# Designing a nanobody against a tail assembly chaperone

The target is a tail assembly chaperone, or possibly one domain of it: MVRTITVDGKEVTFRASAAIPRMYRMKFRRDIMQDMREIDQATRGRSIPPRLLEAFENMAFLMAKHADPKGVPDTVEAWLDGFETFSIYEIFPIIAELWAVNMETVADSKKKFAAANGK

The starting nanobody, numbered sequentially along its chain: QVQLVESGGGLVQAGGSLRLSCAASGFLFGPFGMGWYRQAPGKEREFVAAIRWVLGITYYADSVKGRFTISRDNAKNTVYLQMNSLKPEDTAVYYCAVNQRFLRMGEEDFGYWGQGTQVTVSS

This is the structural model for those sequences.
């Protein structure tokens, strides 16, 4: 699934697919399921802990690199350096929802709603 | 503080139409999902429709597919439910609900609920 938005005056394309969990583990040596679960619980708070900001940045980079392998730099730091402003409030909802919908597409969405739809 | 304001309920003849609105405010990141549930007298609350806020992905109960349409206006933090071809069985209190979690969209994940608006469909 793909979404393009404007960030800091630039168009940025994000892509999520079944490959994201493997890419995340290989690049960052972390489990994306655990990291996204922790971020999901933190969205109710008043602020995001610094370690979860890093996880969010890593995920945003990964989705941008996945969408444009040749145009996005090879490191998170080099990618972030290309922005004068990087608003978590603008970008986070897009990354979070791309991830959540990607998981629905990979998993049987019929099972997700079974109790609500009478099975 | 999250606040939800529903409107648009009323009395309508079978086969008629109504449009419900729900405006939400007080979110840090904005809602991740908005939806409608309904409860008829003597019955348990049931899912009607939901929409994912950013991508606009929609979900419907089987009983309303093809008759009801959920939509949103992101700029106004408002969700709408267009109800067409109404049946007496659609008579219920309709509740707007908001989900601030992005991973799951089950009833238990909707943390904020409106006071409800009555929809009555006469035969």
């Amino acid at each position: 699934m793909v979404r393009t938005i404007t960030v800091d005056g630039k168009e940025v394309t994000f892509r999520a697919s079944a490959a994201i969990p493997r890419m995340y583990r290989m690049k960052f040596r972390r489990d994306i399921m655990q990291d996204m679960r922790e971020i999901d619980q933190a969205t109710r708070g008043r602020s995001i802990p610094p370690r979860l900001l890093e996880a969010f940045e890593n995920m945003a980079f990964l989705m941008a690199k996945h969408a444009d392998p040749k145009g996005v730099p090879d490191t998170v730091e080099a990618w972030l350096d290309g922005f004068e402003t990087f608003s978590i409030y603008e970008i986070f909802p897009i990354i979070a929802e791309l991830w959540a919908v990607n998981m629905e597409t990979v998993a049987d969405s019929k099972k997700k709603f079974a109790a609500a739809n009478g099975k | 503080q999250v606040q939800l304001v529903e409107s648009g309920g009323g009395l309508v003849q079978a086969g008629g139409s109504l449009r419900l609105s729900c405006a939400a405010s007080g979110f840090l990141f904005g809602p991740f999902g908005m939806g409608w549930y309904r409860q008829a007298p003597g019955k348990e609350r049931e899912f009607v429709a939901a929409i994912r806020w950013v991508l606009g992905i929609t979900y419907y109960a089987d009983s309303v597919k093809g008759r009801f349409t959920i939509s949103r206006d992101n700029a106004k933090n408002t969700v709408y439910l267009q109800m067409n071809s109404l049946k007496p069985e659609d008579t219920a209190v309709y509740y707007c609900a908001v989900n601030q979690r992005f991973l799951r969209m089950g009833e238990e994940d909707f943390g904020y609920w409106g006071q409800g608006t009555q929809v009555t469909v006469s035969s």

All structures and changes in binding described here are computed predictions, unconfirmed by measurement.

## 1. What does Phe32Trp + Arg52Pro do to the starting design?

The predicted effect is strongly negative, and no reliable pose emerges. In the baseline, CDR1's Phe32 lies against target Thr43, Phe92, Pro93 and Ala96, while CDR2's Arg52 forms a salt bridge with target Glu104. Tryptophan adds bulk, and proline removes the charge and constrains the backbone. Either could be responsible.

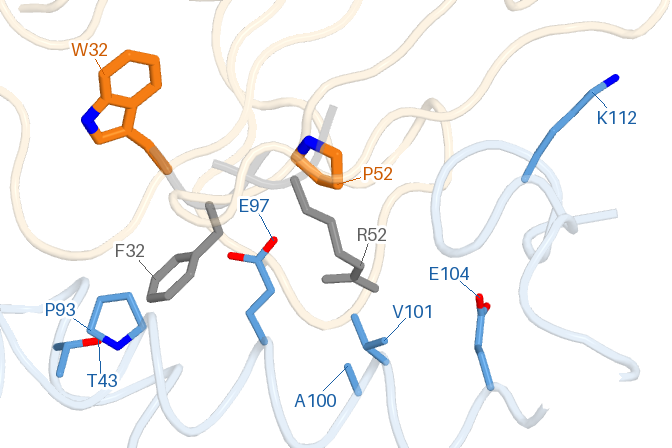
Phe32Trp + Arg52Pro near target Pro93, Glu97 and Glu104, with old side chains gray, new ones orange and target residues blue. These views use one predicted model apiece and draw its polar contacts as dashes; the text goes by what most predictions agree on, which may be fewer bonds.

## 2. How does Arg52Lys + Gln100Leu fare?

This pair has a negative predicted effect and an uncertain pose. Lysine keeps the charge, but lacks the broad guanidinium group of arginine, which also rests on target Glu97 and Val101. In CDR3, leucine replaces a glutamine that has a backbone hydrogen bond with target Thr43.

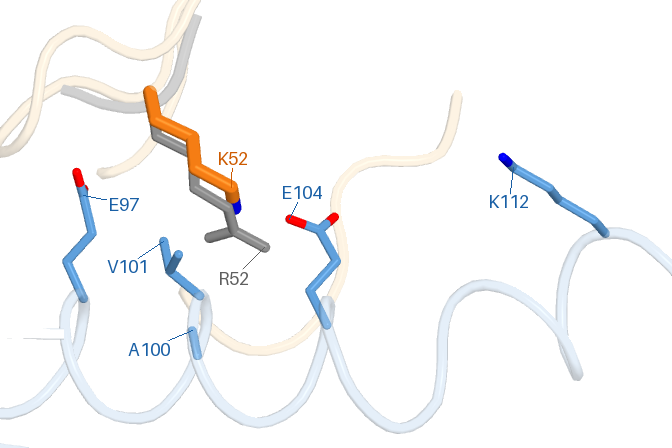
Arg52Lys beside target Glu97, Val101 and Glu104.

## 3. What about Arg52Lys + Phe102Asn?

The predicted effect is sharply negative, again without a dependable pose. CDR3's Phe102 covers a largely nonpolar target patch that includes Met36, Ile39, Phe92 and Ala96. Small, polar asparagine seems ill suited there, although Lys52 may share the blame.

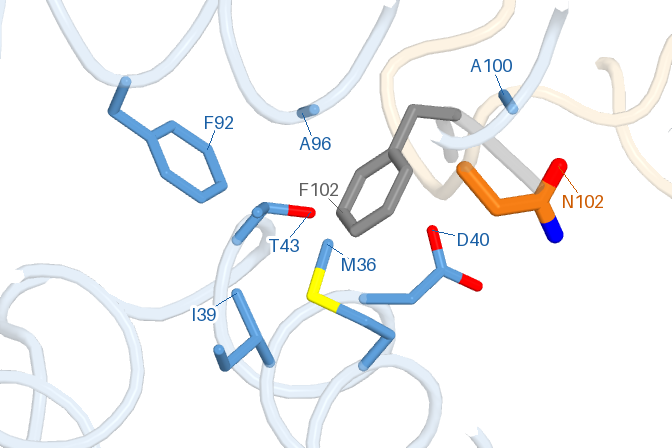
Phe102Asn, laid onto the baseline pose, among target Met36, Ile39, Phe92 and Ala96.

## 4. What happens with Gln100Leu alone?

The predicted effect is positive, and this variant becomes the baseline. Leu100 gives up the bond to target Thr43 and leans on target Arg44, while binder residues 28 and 29 gain contacts with the target loop at Gly45 and Arg46. That resettling may explain the gain. The result also implicates Lys52 in variant 2.

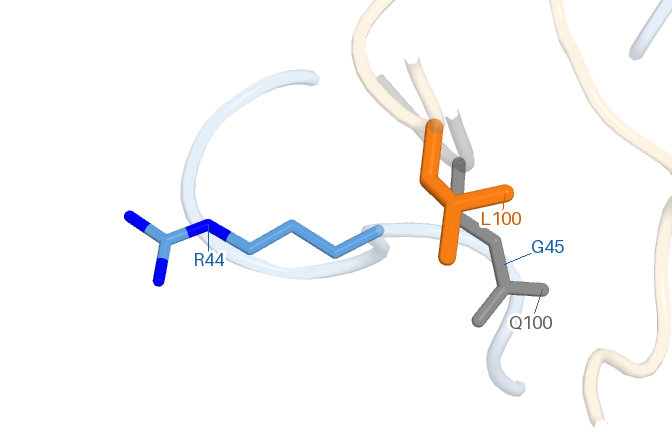
Gln100Leu next to target Arg44 and Gly45.

## 5. How does CDR2 respond to Arg52Tyr + Leu55Phe?

Here the predicted effect is strongly negative, with no trustworthy pose. Tyrosine cannot keep the salt bridge to target Glu104. Phenylalanine may also crowd the space where Leu55 meets target Met1, Arg3, Glu97, Leu98 and Val101.

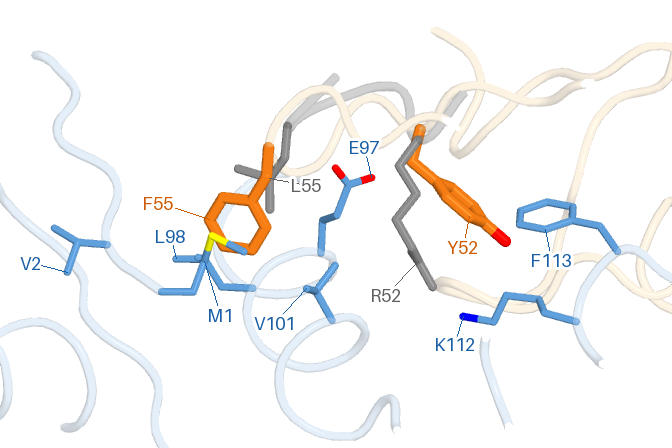
Arg52Tyr + Leu55Phe, laid onto the baseline pose, near target Met1, Glu97, Leu98 and Val101.

## 6. What comes of Phe29Asn in CDR1?

Its predicted effect is positive, so Asn29 joins Leu100 in the baseline. The phenylalanine touched the target's Gly45 to Ser47 loop, Tyr89 and Phe92. Asparagine keeps the Arg46 contact and takes over a backbone hydrogen bond to target Gly45 from binder Leu28. A smaller, polar residue may let the two loops meet more comfortably.

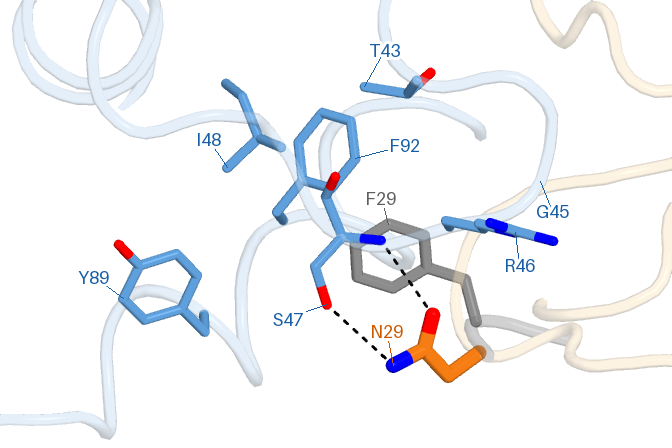
Phe29Asn near target Gly45, Arg46, Tyr89 and Phe92.

## 7. And Pro31Ala, in the same loop?

The predicted effect is negative. Proline only grazes target Arg46, whereas alanine settles against target Pro93 and Glu97. Elsewhere, binder Phe47 and Tyr59 lose contact with target Phe113. Proline's rigidity may help position the loop, and added local contact need not improve the whole interface.

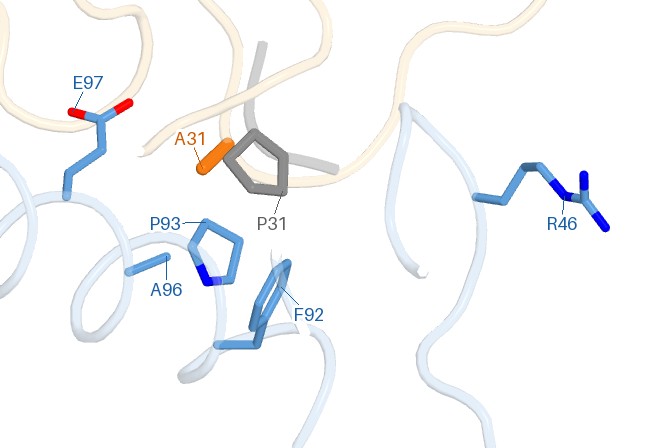
Pro31Ala near target Arg46, Pro93 and Glu97.

## 8. What does Gly30Ser + Pro31Leu bring?

It brings a negative predicted effect. Ser30, like the glycine, merely brushes the target, and Leu31 finds no lasting partner. Glycine and proline both favor unusual backbone shapes, so replacing them may disturb CDR1.

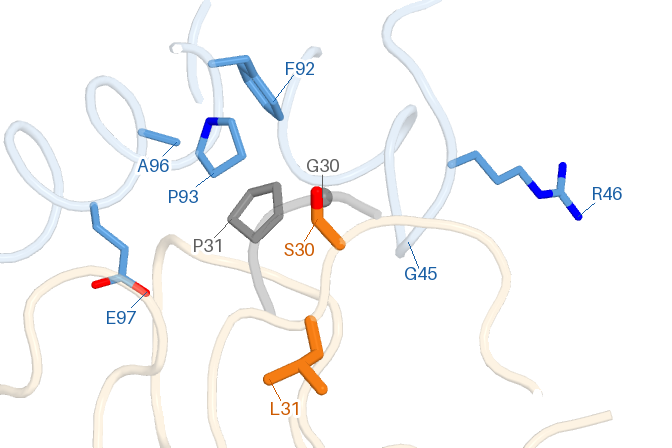
Gly30Ser + Pro31Leu near target Gly45, Arg46 and Pro93.

## 9. How does Phe32Asn compare with the baseline?

The predicted effect is negative. By now the binder's Phe32 hardly reaches the target, and asparagine adds a hydrogen bond to the backbone of target Gly45. However, binder Phe102 loses contact with target Phe92. The ring at 32 may matter for supporting neighboring loops.

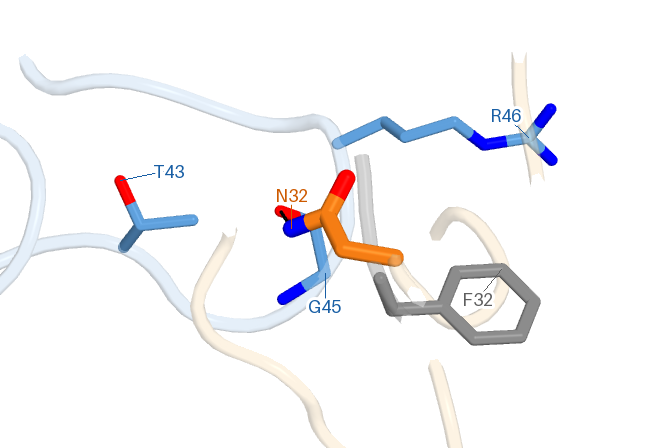
Phe32Asn beside target Thr43, Gly45 and Arg46.

## 10. What follows from Leu100Asp + Met105Phe in CDR3?

Together they have a negative predicted effect. Asp100 turns a light touch on target Arg44 into a salt bridge, and Phe105 rests on target Phe113 as methionine did. The contacts do not explain the decline, and neither mutation can be singled out.

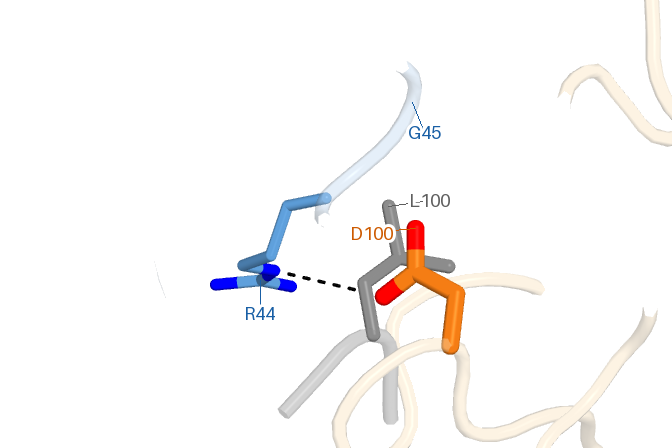
Leu100Asp beside target Arg44 and Gly45.

## 11. What if the mutation is Leu100Glu?

The predicted effect is neutral, and Leu100 stays. Glutamate lies along target Arg44 and makes a backbone hydrogen bond with target Gly45, but no salt bridge. Since it matches leucine, this position apparently need not be hydrophobic.

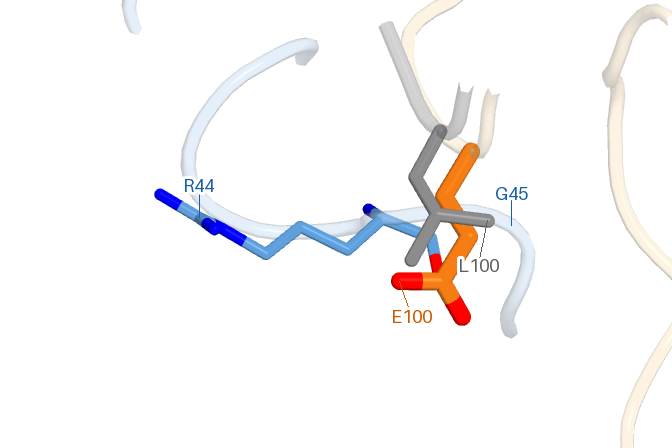
Leu100Glu alongside target Arg44 and Gly45.

## 12. Where does Pro31Leu + Phe110Tyr lead?

It leads to a large negative predicted effect. Leu31 loses proline's faint touch on target Arg46, and CDR3 position 110 has no consistent target contact with either ring. Contacts say little here, though altered loop shape or internal packing could be the cause.

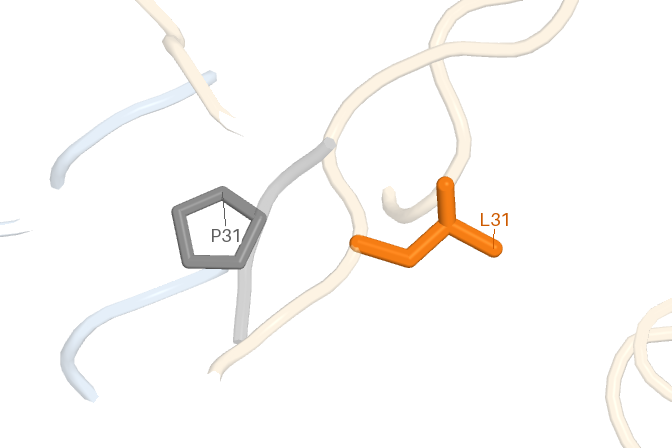
Pro31Leu, with the old binder laid onto the new pose and no target residue near enough to draw.

## 13. What is the result of Tyr59Ile + Phe102Tyr?

The predicted effect is strongly negative, and the pose is unresolved. CDR2's Tyr59 hydrogen-bonds to target Glu104, which isoleucine's side chain cannot do. Tyr102 would bring a hydroxyl to the nonpolar patch around target Met36 and Ile39. Both are plausible costs.

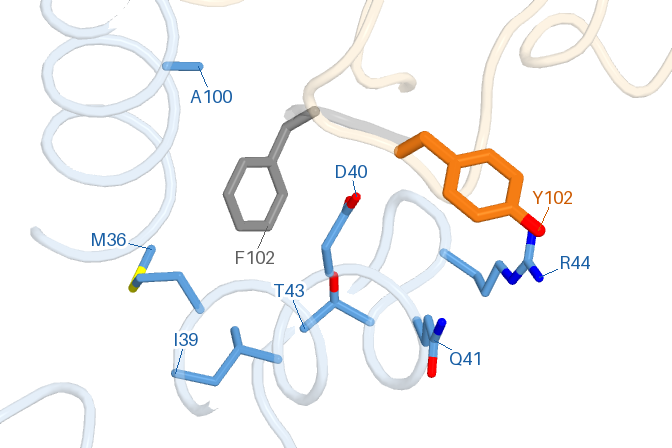
Phe102Tyr, laid onto the baseline pose, near target Met36, Ile39 and Asp40.

## 14. Does Phe27Thr change anything?

The predicted effect is essentially neutral, so Phe27 remains. This CDR1 ring has no stable target contact in the baseline, and threonine only skims target Gly45 and Arg46. The position appears peripheral.

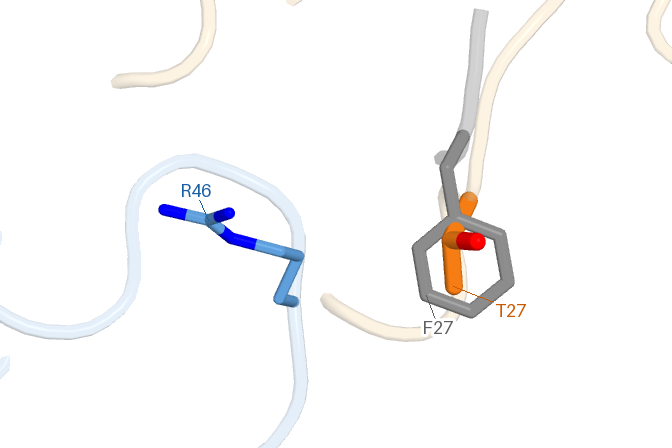
Phe27Thr near target Arg46.

## 15. How does Gly33Ile + Val54Thr perform?

The predicted effect is positive, and both mutations enter the baseline. In CDR2, threonine keeps valine's branched shape, its packing on target Pro93, Ile94 and Glu97, and its backbone bond to Glu97, while adding a second hydrogen bond to that glutamate. CDR1's Ile33 just reaches target Phe113, which glycine did not, and framework Tyr37 gains a bond to that residue's backbone. Either mutation, or both, may supply the benefit.

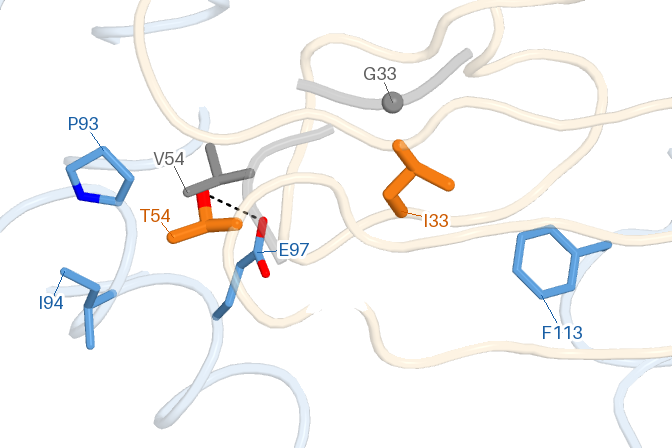
Gly33Ile + Val54Thr with target Pro93, Ile94, Glu97 and Phe113.

## 16. What does Phe102Leu + Leu103Ile do in CDR3?

The predicted effect is markedly negative. Leu102 keeps the backbone bond to target Asp40 but loses target Met36 and Ile39. Leu103 had lain across target Met36, Arg37, Asp40, Trp99 and Ala100, whereas isoleucine scarcely meets Asp40 and Trp99 and lacks leucine's backbone bond. Both replacements are hydrophobic, so size and shape seem decisive.

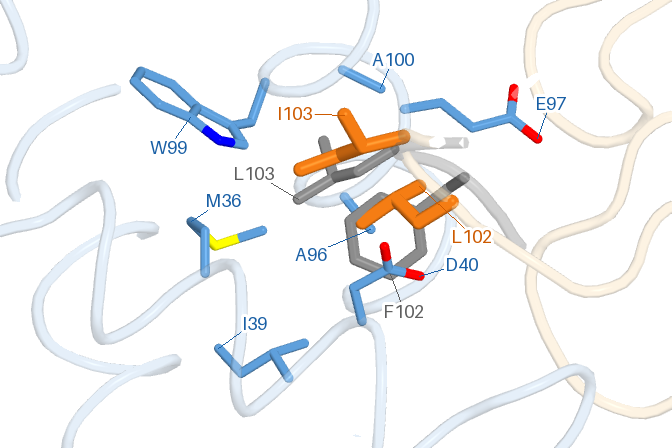
Phe102Leu + Leu103Ile among target Met36, Ile39, Asp40 and Trp99.

## What does this target want from a binder?

The best design is variant 15, carrying Phe29Asn + Gly33Ile + Val54Thr + Gln100Leu, with a confident modelled interface and a strongly positive predicted effect relative to the start: QVQLVESGGGLVQAGGSLRLSCAASGFLNGPFIMGWYRQAPGKEREFVAAIRWTLGITYYADSVKGRFTISRDNAKNTVYLQMNSLKPEDTAVYYCAVNLRFLRMGEEDFGYWGQGTQVTVSS

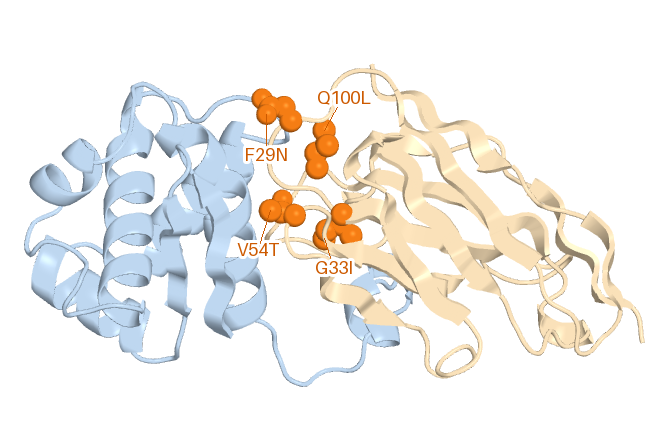
The final complex, with the target pale blue, the binder pale orange and side chains that differ from the start as orange spheres.

In CDR3, the predictions favor phenylalanine at 102 and leucine at 103, covering the nonpolar surface around target Met36 and making backbone bonds to target Asp40, which also pairs with binder Arg101. Position 100, beside target Arg44, accepts leucine or glutamate.

In CDR2, they favor Arg52 and Tyr59 engaging target Glu104, and residues 53 to 55 bonding to target Glu97, with a small, branched side chain such as threonine at 54 and leucine at 55. Binder Phe47, Tyr59, Met105 and Phe110 provide nonpolar packing around target Phe113. In CDR1, the predictions prefer asparagine to phenylalanine at 29 and favor keeping Pro31 and Phe32.

They argue against replacing Arg52, Phe102 or Leu103, even conservatively, though those mutations were only tried in pairs. They also caution against removing Pro31, or trusting a new hydrogen bond or salt bridge without considering the rest of the interface.